The target is a bacterial Nudix hydrolase domain-containing protein, possibly a single domain of it. Its site spans a stretch of β-strands, neighboring helices and loops, and the C-terminal tail.

Target sequence: MKDAHTGKERTNYESAPYVGTAIIHKGLILLAKRILVCPKTGEKVKFGGYWSIFCGAVEENESHYLAAHREVLEETGFNLDKSRFEHIGRIRDIRIYIYELDEIMFPELDYEHTESGWFKIEDMHVSPSPVDQEIAKKIQLYCAGVI

Starting design, a helical minibinder of 94 residues: MTEKEKKLKKKLEKLNEKLKEVIKEANKVEEYLEDEELMDQAHEVRDDIFLLIEGLEKGEVSEEEVEEFLKDPEPKEILEKLKEAVKKAKKKAQ

Structure prediction before any mutation:
């Protein structure tokens, strides 16, 4: 169903198959650089070498906030408070959460990322994909109090 | 902006503030919400309102487009559904 006023297609109300979590501290966001080549398959990773938030698939019979917690734990080693994941919206098939850390922390990255960094939210740069750009904009608008 | 556009913008802002408040309450009880997709729908409506407000300010959205949005019962229906879901979720959390 398309919203004639904005031209934007509405979500079809199916459960989002993916989650993504923006980990922030004050005006900074934690990003991690994707690997270039998957060591398990030998194939190039889509948008490898670009900075991203922590994303992953929702498992069968798993709620989205639990998926967000699990993916963050797996990808960063952070065992965060499940009750503090805040749902800020959905981009296409990815539900977006924000988690604000009480202090700067440095992740123990899994094999999917090569390095991490803390960046100013207004200066965050991600892959050129339309989805990643929309996610970055949503995060920026939310953190600025606009949405 | 014209006076009519300013009035329409105020109507959008009032609906937006109601949505933001209910979404904030829903986040506090997300564990107990039975319909996870309802939050996605609420955020989509919130995004639509933001785009309409921005479009009025930039002259990129017409008064008629905003009036059609405001006549559509679905945004207000989503708001009311989320309010009821939050009430139910708060009872479960007790």
């Amino acid at each position: 169903m398309k919203d004639a006023h904005t031209g934007k297609e509405r979500t079809n109300y199916e459960s989002a198959p993916y989650v993504g979590t923006a980990i922030i501290h004050k005006g900074l966001i934690l990003l991690a650089k994707r690997i270039l080549v998957c060591p398990k398959t030998g194939e190039k990773v889509k948008f490898g070498g670009y900075w991203s938030i922590f994303c992953g698939a929702v498992e069968e019979n798993e709620s989205h906030y639990l998926a967000a917690h699990r993916e963050v734990l797996e990808e960063t080693g952070f065992n965060l408070d499940k009750s503090r994941f805040e749902h800020i919206g959905r981009i296409r098939d990815i539900r977006i959460y924000i988690y604000e850390l009480d202090e700067i922390m440095f992740p123990e990255l899994d094999y999917e990322h090569t390095e991490s960094g803390w960046f100013k939210i207004e200066d965050m740069h991600v892959s050129p994909s339309p989805v990643d750009q929309e996610i970055a904009k949503k995060i920026q608008l939310y953190c600025a109090g606009v949405i | 902006m014209t006076e009519k556009e300013k009035k329409l913008k105020k109507k959008l802002e009032k609906l937006n503030e109601k949505l933001k408040e209910v979404i904030k309450e829903a986040n506090k009880v997300e564990e107990y919400l039975e319909d996870e997709e309802l939050m996605d729908q609420a955020h989509e409506v919130r995004d639509d309102i933001f785009l309409l407000i921005e479009g009025l300010e930039k002259g990129e959205v017409s008064e008629e487009e905003v009036e059609e949005f405001l006549k559509d019962p679905e945004p207000k229906e989503i708001l009311e559904k989320l309010k009821e879901a939050v009430k139910k979720a708060k009872k479960k959390a007790q």

All structures and outcomes here are computed predictions, and binding has not been measured. Each trial modifies the incumbent, the best design so far.

Trial 1 puts leucine in place of Glu30, leucine in place of Met39 and arginine in place of Glu44. On the target, Glu30 pairs with Arg95 and hydrogen-bonds to Tyr97, Met39 touches His87, and Glu44 meets Arg10 and Thr11. The variant is expected to be a stronger binder and becomes the incumbent. In a shifted pose, Leu30 lies against the target's Tyr65, His87 and Tyr97, Leu39 keeps His87, and Arg44 pairs with Asp3. Covering aromatic rings with leucine may help, though no mutation is isolated.

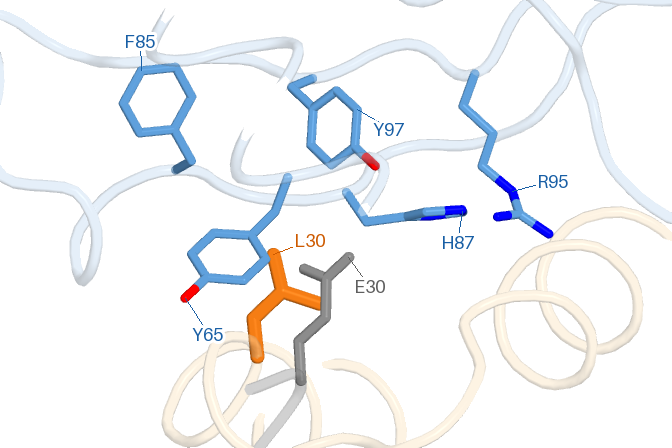
Leucine (orange) in place of Glu30 (gray), with target Tyr65, Phe85, His87, Arg95 and Tyr97 (blue). Throughout, dashed lines are the polar contacts of just the one model drawn; the text follows the consensus of the predictions, so the two can differ.

Trial 2 has isoleucine in place of Glu31, aspartate in place of Glu36 and glutamate in place of Asp47. Glu31 touches target Tyr65, loop residue Glu36 reaches target Tyr65, His87, Arg95 and Tyr97, and Asp47 pairs with target Lys138. The combination is far inferior by the score. Ile31 and Glu47 keep those partners, but Asp36 holds only a salt bridge to Arg95, suggesting that it is too short for glutamate's hydrogen bonds.

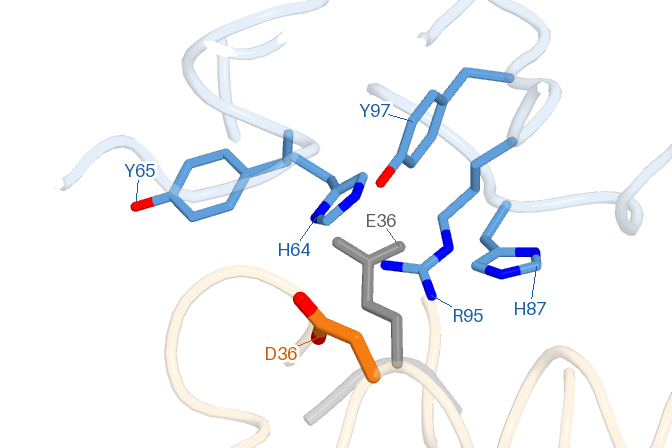
Aspartate in place of Glu36, with target Tyr65, Arg95 and Tyr97.

Trial 3 introduces glutamine in place of Glu36, methionine in place of Leu39 and methionine in place of Arg44. Their target partners include, respectively, the Tyr65 backbone and Tyr97, His87, and Asp3. These mutations are expected to reduce affinity. Gln36 retains only the Tyr97 hydrogen bond, Met39 still touches His87, and Met44 meets target Arg10 and Arg90. The thinner network around the binder's loop is one possible cause.

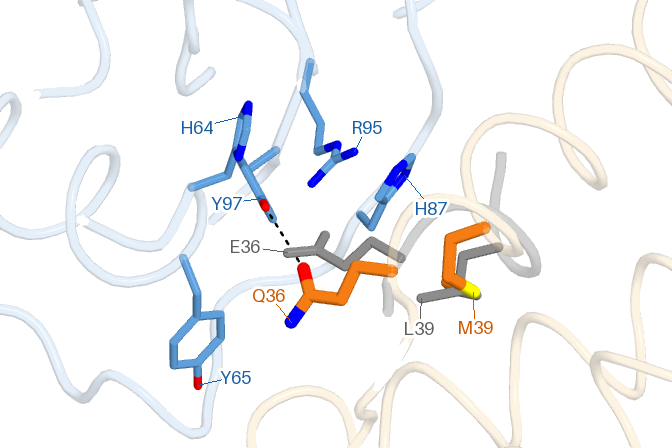
Glutamine in place of Glu36 and methionine in place of Leu39, with target Tyr65, His87 and Tyr97.

Trial 4 uses isoleucine in place of Glu31, leucine in place of Glu36 and tyrosine in place of Asp40. Both glutamates contact target Tyr65, while Asp40, on helix 2, bridges target Arg90 and Arg95 and hydrogen-bonds to His87. A much weaker binder is expected. No reliable arrangement of the complex emerges, perhaps because two acids facing target arginines are gone.

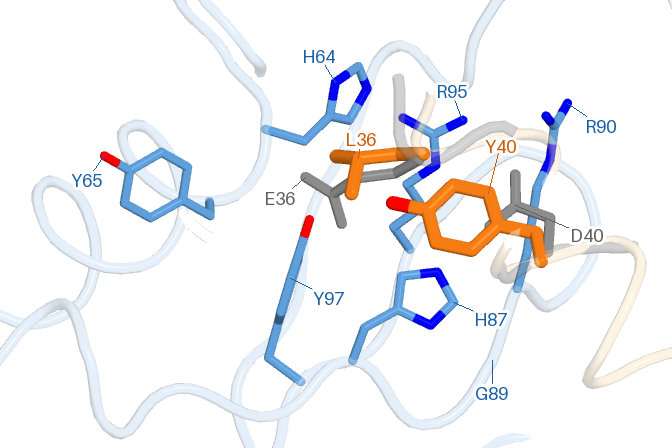
Tyrosine in place of Asp40 and leucine in place of Glu36, overlaid on the earlier pose, with target Arg90 and Arg95.

Trial 5 sets arginine in place of Glu31, beside target Tyr65, and glutamine in place of Asp40, the partner of target Arg90 and Arg95. This is expected to hurt greatly. The binder cannot be placed with confidence, so lost charge pairing is only a plausible explanation.

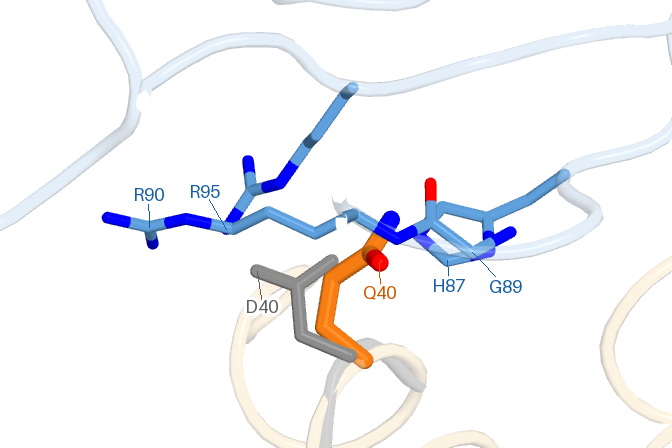
Glutamine in place of Asp40, overlaid on the earlier pose, with target His87, Arg90 and Arg95.

Trial 6 tests methionine in place of His43, a helix 2 residue that hydrogen-bonds to the backbone of target His87 and Ile88. The mutation is expected to reduce affinity. Methionine still covers this strand but makes none of the hydrogen bonds, which suggests that the backbone here needs a polar partner.

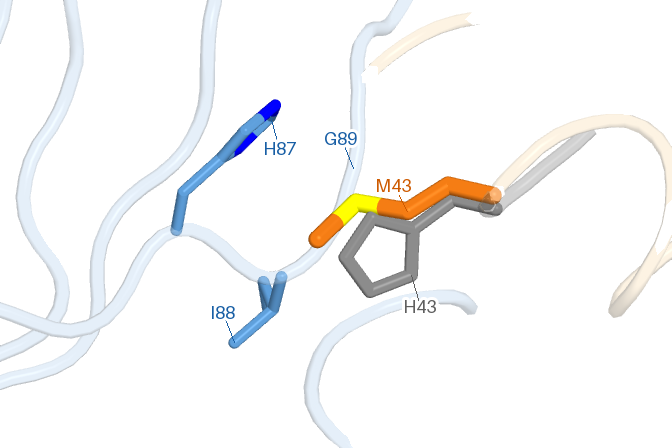
Methionine in place of His43, with target His87, Ile88 and Gly89.

Trial 7 puts tyrosine in place of Asp47, which forms a salt bridge from helix 2 to target Lys138. The result is superior by the score and is carried forward. Tyr47 rests against Ile147 in the target's tail, and this nonpolar contact apparently outweighs the ion pair.

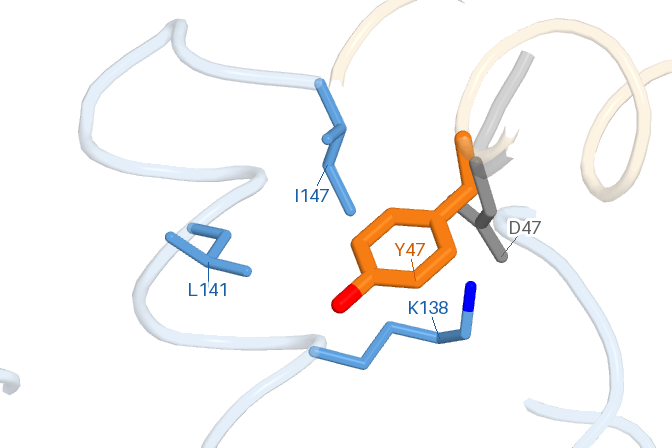
Tyrosine in place of Asp47, with target Lys138, Leu141 and Ile147.

Trial 8 combines lysine in place of Asn27 with methionine in place of His43. Both original residues hydrogen-bond to the backbone of target His87. The pair is expected to reduce affinity sharply. The pose becomes uncertain, possibly because two anchors on one strand change together.

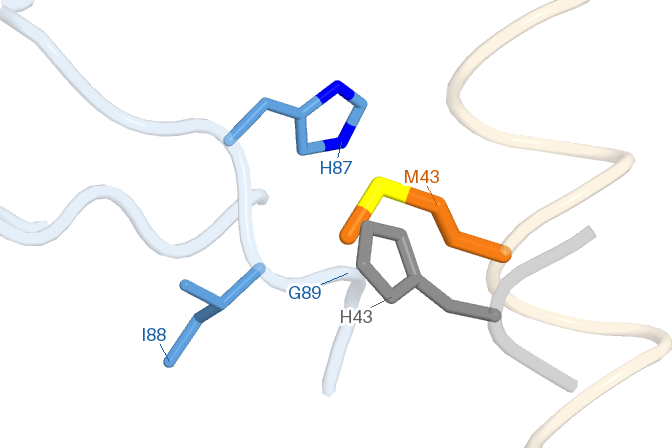
Methionine in place of His43, with target His87, Ile88 and Gly89.

Trial 9 has arginine in place of Asn27, which sits on helix 1 against target Glu86 and the His87 backbone. It is expected to be a far weaker binder. Arginine keeps both contacts and adds target Tyr142, but the binder's Leu30 loses His87 and its Asp40 fits less closely against target Arg95. The longer side chain may unsettle nearby packing, though the contacts hardly explain so large a drop.

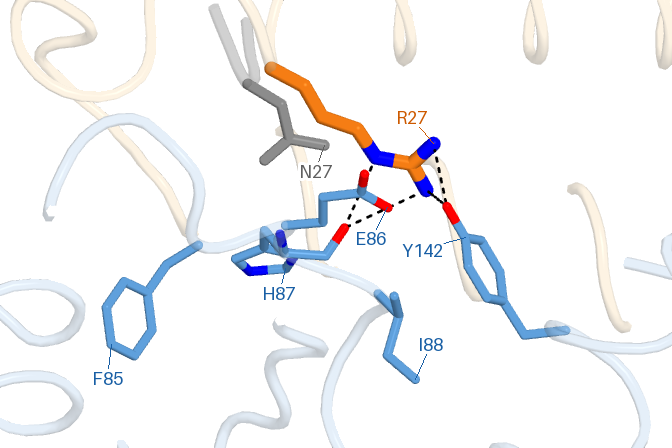
Arginine in place of Asn27, with target Glu86, His87 and Tyr142.

Trial 10 brings histidine in place of Glu37 and valine in place of Arg46, both on helix 2. Glu37 only grazes target Tyr13, Glu14, Ser15 and Arg95, and Arg46 scarcely reaches target Ile147. Together they are expected to enhance affinity, and both join the incumbent. His37 settles against Glu14 and Val46 against Ile147, while the binder's Lys20 and Phe50 gain target Ile147 and Leu141, respectively. Better packing around the tail, removal of an acid near Glu14, or both may be responsible.

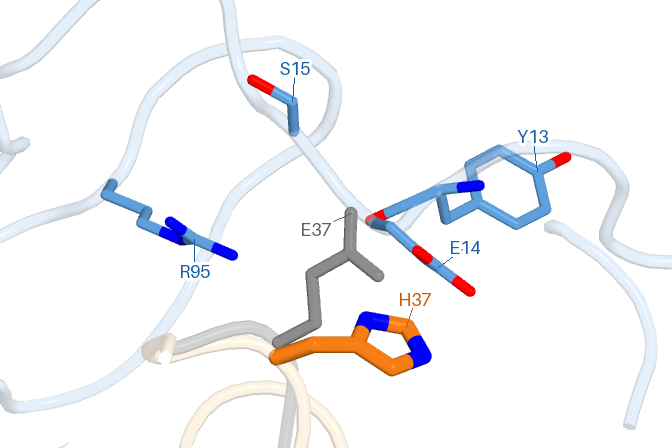
Histidine in place of Glu37, with target Tyr13, Glu14, Ser15 and Arg95.

Trial 11 tries asparagine in place of His37, the neighbor of target Glu14. The two designs are about level by the score, so the incumbent stays. Asn37 keeps Glu14 and adds a hydrogen bond to target Arg95, a gain perhaps offset as binder Leu30 leaves target His87.

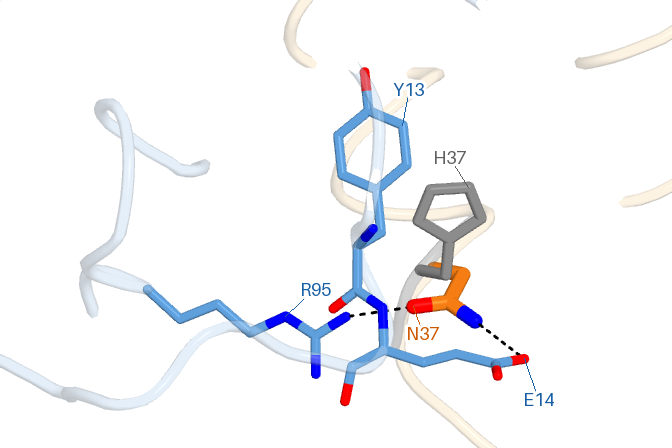
Asparagine in place of His37, with target Tyr13, Glu14 and Arg95.

Trial 12 puts lysine in place of His37, beside target Glu14, and leucine in place of Phe50, which spans target Leu141, Val146 and Ile147. The mutations are expected to hurt. Lys37 gains a salt bridge to Glu14, but Leu50 reaches only Val146, and binder Tyr47 loses Ile147. Reduced hydrophobic coverage is the likelier cause.

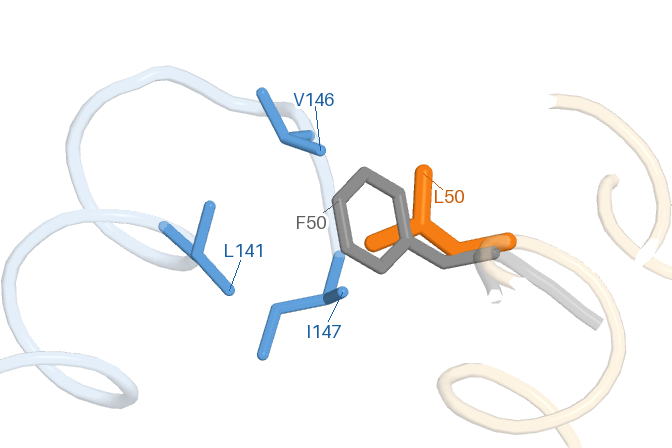
Leucine in place of Phe50, with target Leu141, Val146 and Ile147.

Trial 13 pairs arginine in place of Asn27, next to target Glu86 and His87, with glutamate in place of Arg44, which by now has no consistent target partner. By the score, the variant is greatly inferior. Arg27 again reaches target Tyr142, Glu44 finds no stable partner, and the pose moves. Target His87 loses its contact with binder Leu30 and its side-chain hydrogen bond with binder His43. Given trial 9, Arg27 probably accounts for much of the decline.

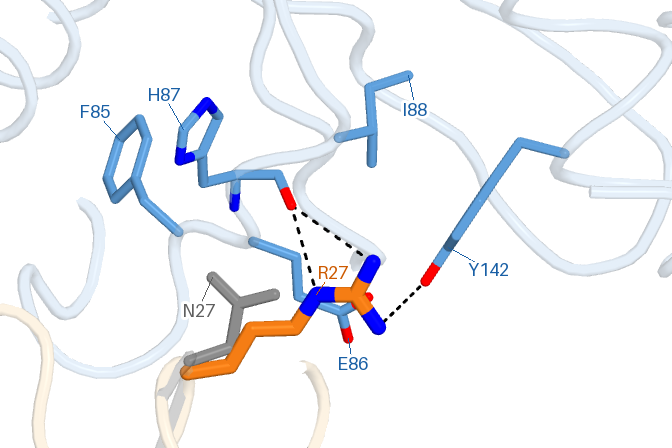
Arginine in place of Asn27, with target Glu86, His87 and Tyr142.

Trial 14 uses methionine in place of Leu30, which lies on target Tyr65, His87 and Tyr97, and glutamate in place of Asp40, which engages target His87, Arg90 and Arg95. Affinity is expected to be much reduced. Met30 keeps the rings and Glu40 the salt bridges, but position 40 loses its hydrogen bond to His87 and its close fit against Arg95. Length may matter there as well as charge, although methionine could share the blame.

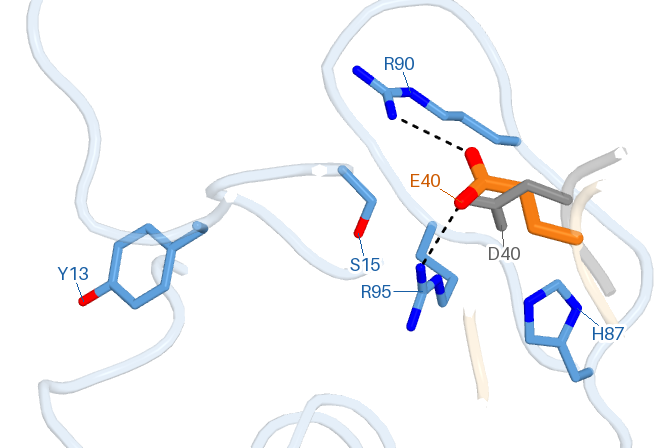
Glutamate in place of Asp40, with target His87, Arg90 and Arg95.

Trial 15 has lysine in place of Arg44, which makes no lasting contact with the target. Expected affinity is essentially unchanged, and arginine is retained. Lysine is equally unengaged, which probably explains the indifference.

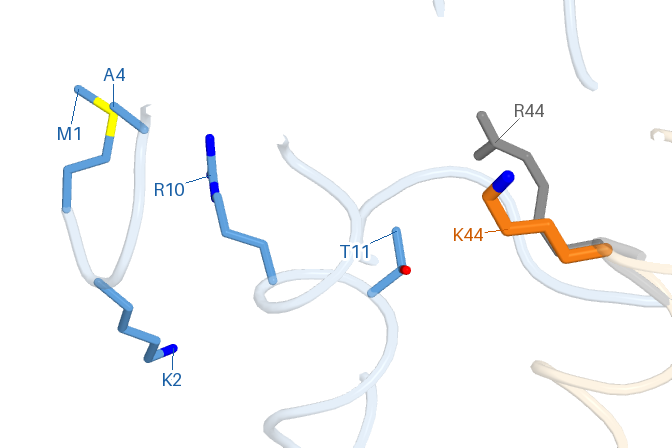
Lysine in place of Arg44, with target Lys2, Arg10 and Thr11.

Trial 16 introduces proline in place of Glu31, glutamine in place of Glu36 and glutamine in place of His43. On the target, Glu31 touches Tyr65, Glu36 hydrogen-bonds to Tyr65 and Tyr97, and His43 lies along His87 to Gly89. The design is expected to be a much weaker binder. The pose shifts, and although Pro31 keeps Tyr65, Gln36 touches only target Arg95 and Gln43 misses the bond to the target's Ile88 backbone. Lost hydrogen bonds and proline's strain on helix 1 could both contribute.

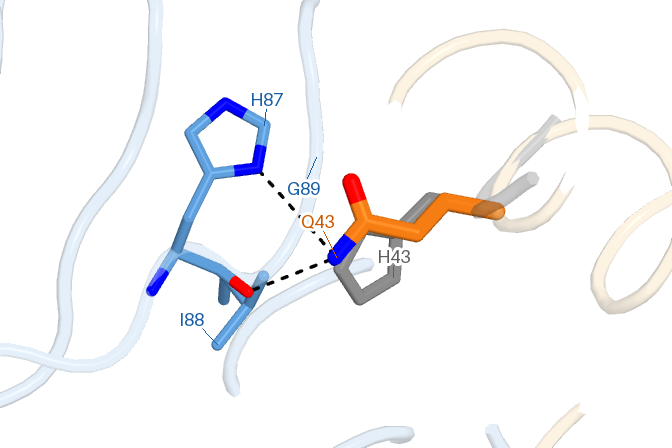
Glutamine in place of His43, with target His87, Ile88 and Gly89.

The best design is the incumbent from trial 10, which carries Leu30, His37, Leu39, Arg44, Val46 and Tyr47. It is expected to be a far stronger binder than the starting design, and its interface is predicted with confidence.

Final sequence: MTEKEKKLKKKLEKLNEKLKEVIKEANKVLEYLEDEHLLDQAHRVVYDIFLLIEGLEKGEVSEEEVEEFLKDPEPKEILEKLKEAVKKAKKKAQ

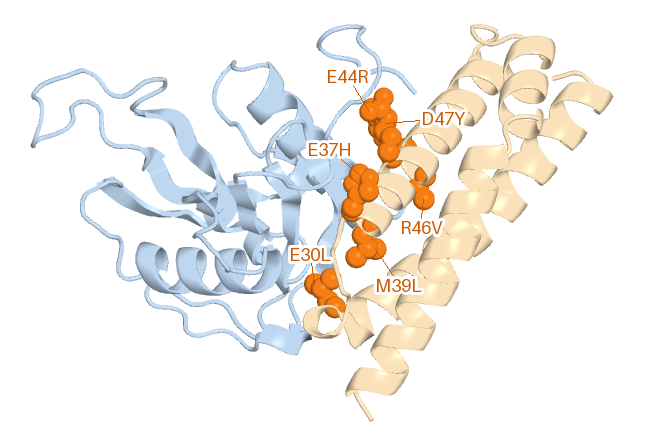
The final complex, with the target pale blue, the binder pale orange and side chains that differ from the start as orange spheres.

The predictions favor a binder with a closely fitted polar center. Asn27 and His43 hydrogen-bond to the target's strand backbone, Asp40 pairs with target Arg90 and Arg95, and Glu36 reaches target Tyr65 and Tyr97. On either side they favor hydrophobic packing, with Leu30 and Leu39 around target His87, and Val46, Tyr47 and a large ring at Phe50 against the target's tail. Binder position 37 accepts histidine or asparagine, and position 44 arginine or lysine. The clearest things to avoid are a long basic residue at position 27 and loss of hydrogen bonding at 43. Changing the length or charge of the acids at 36 and 40, or shrinking Phe50, also looks unfavorable, though that evidence comes only from combined mutations.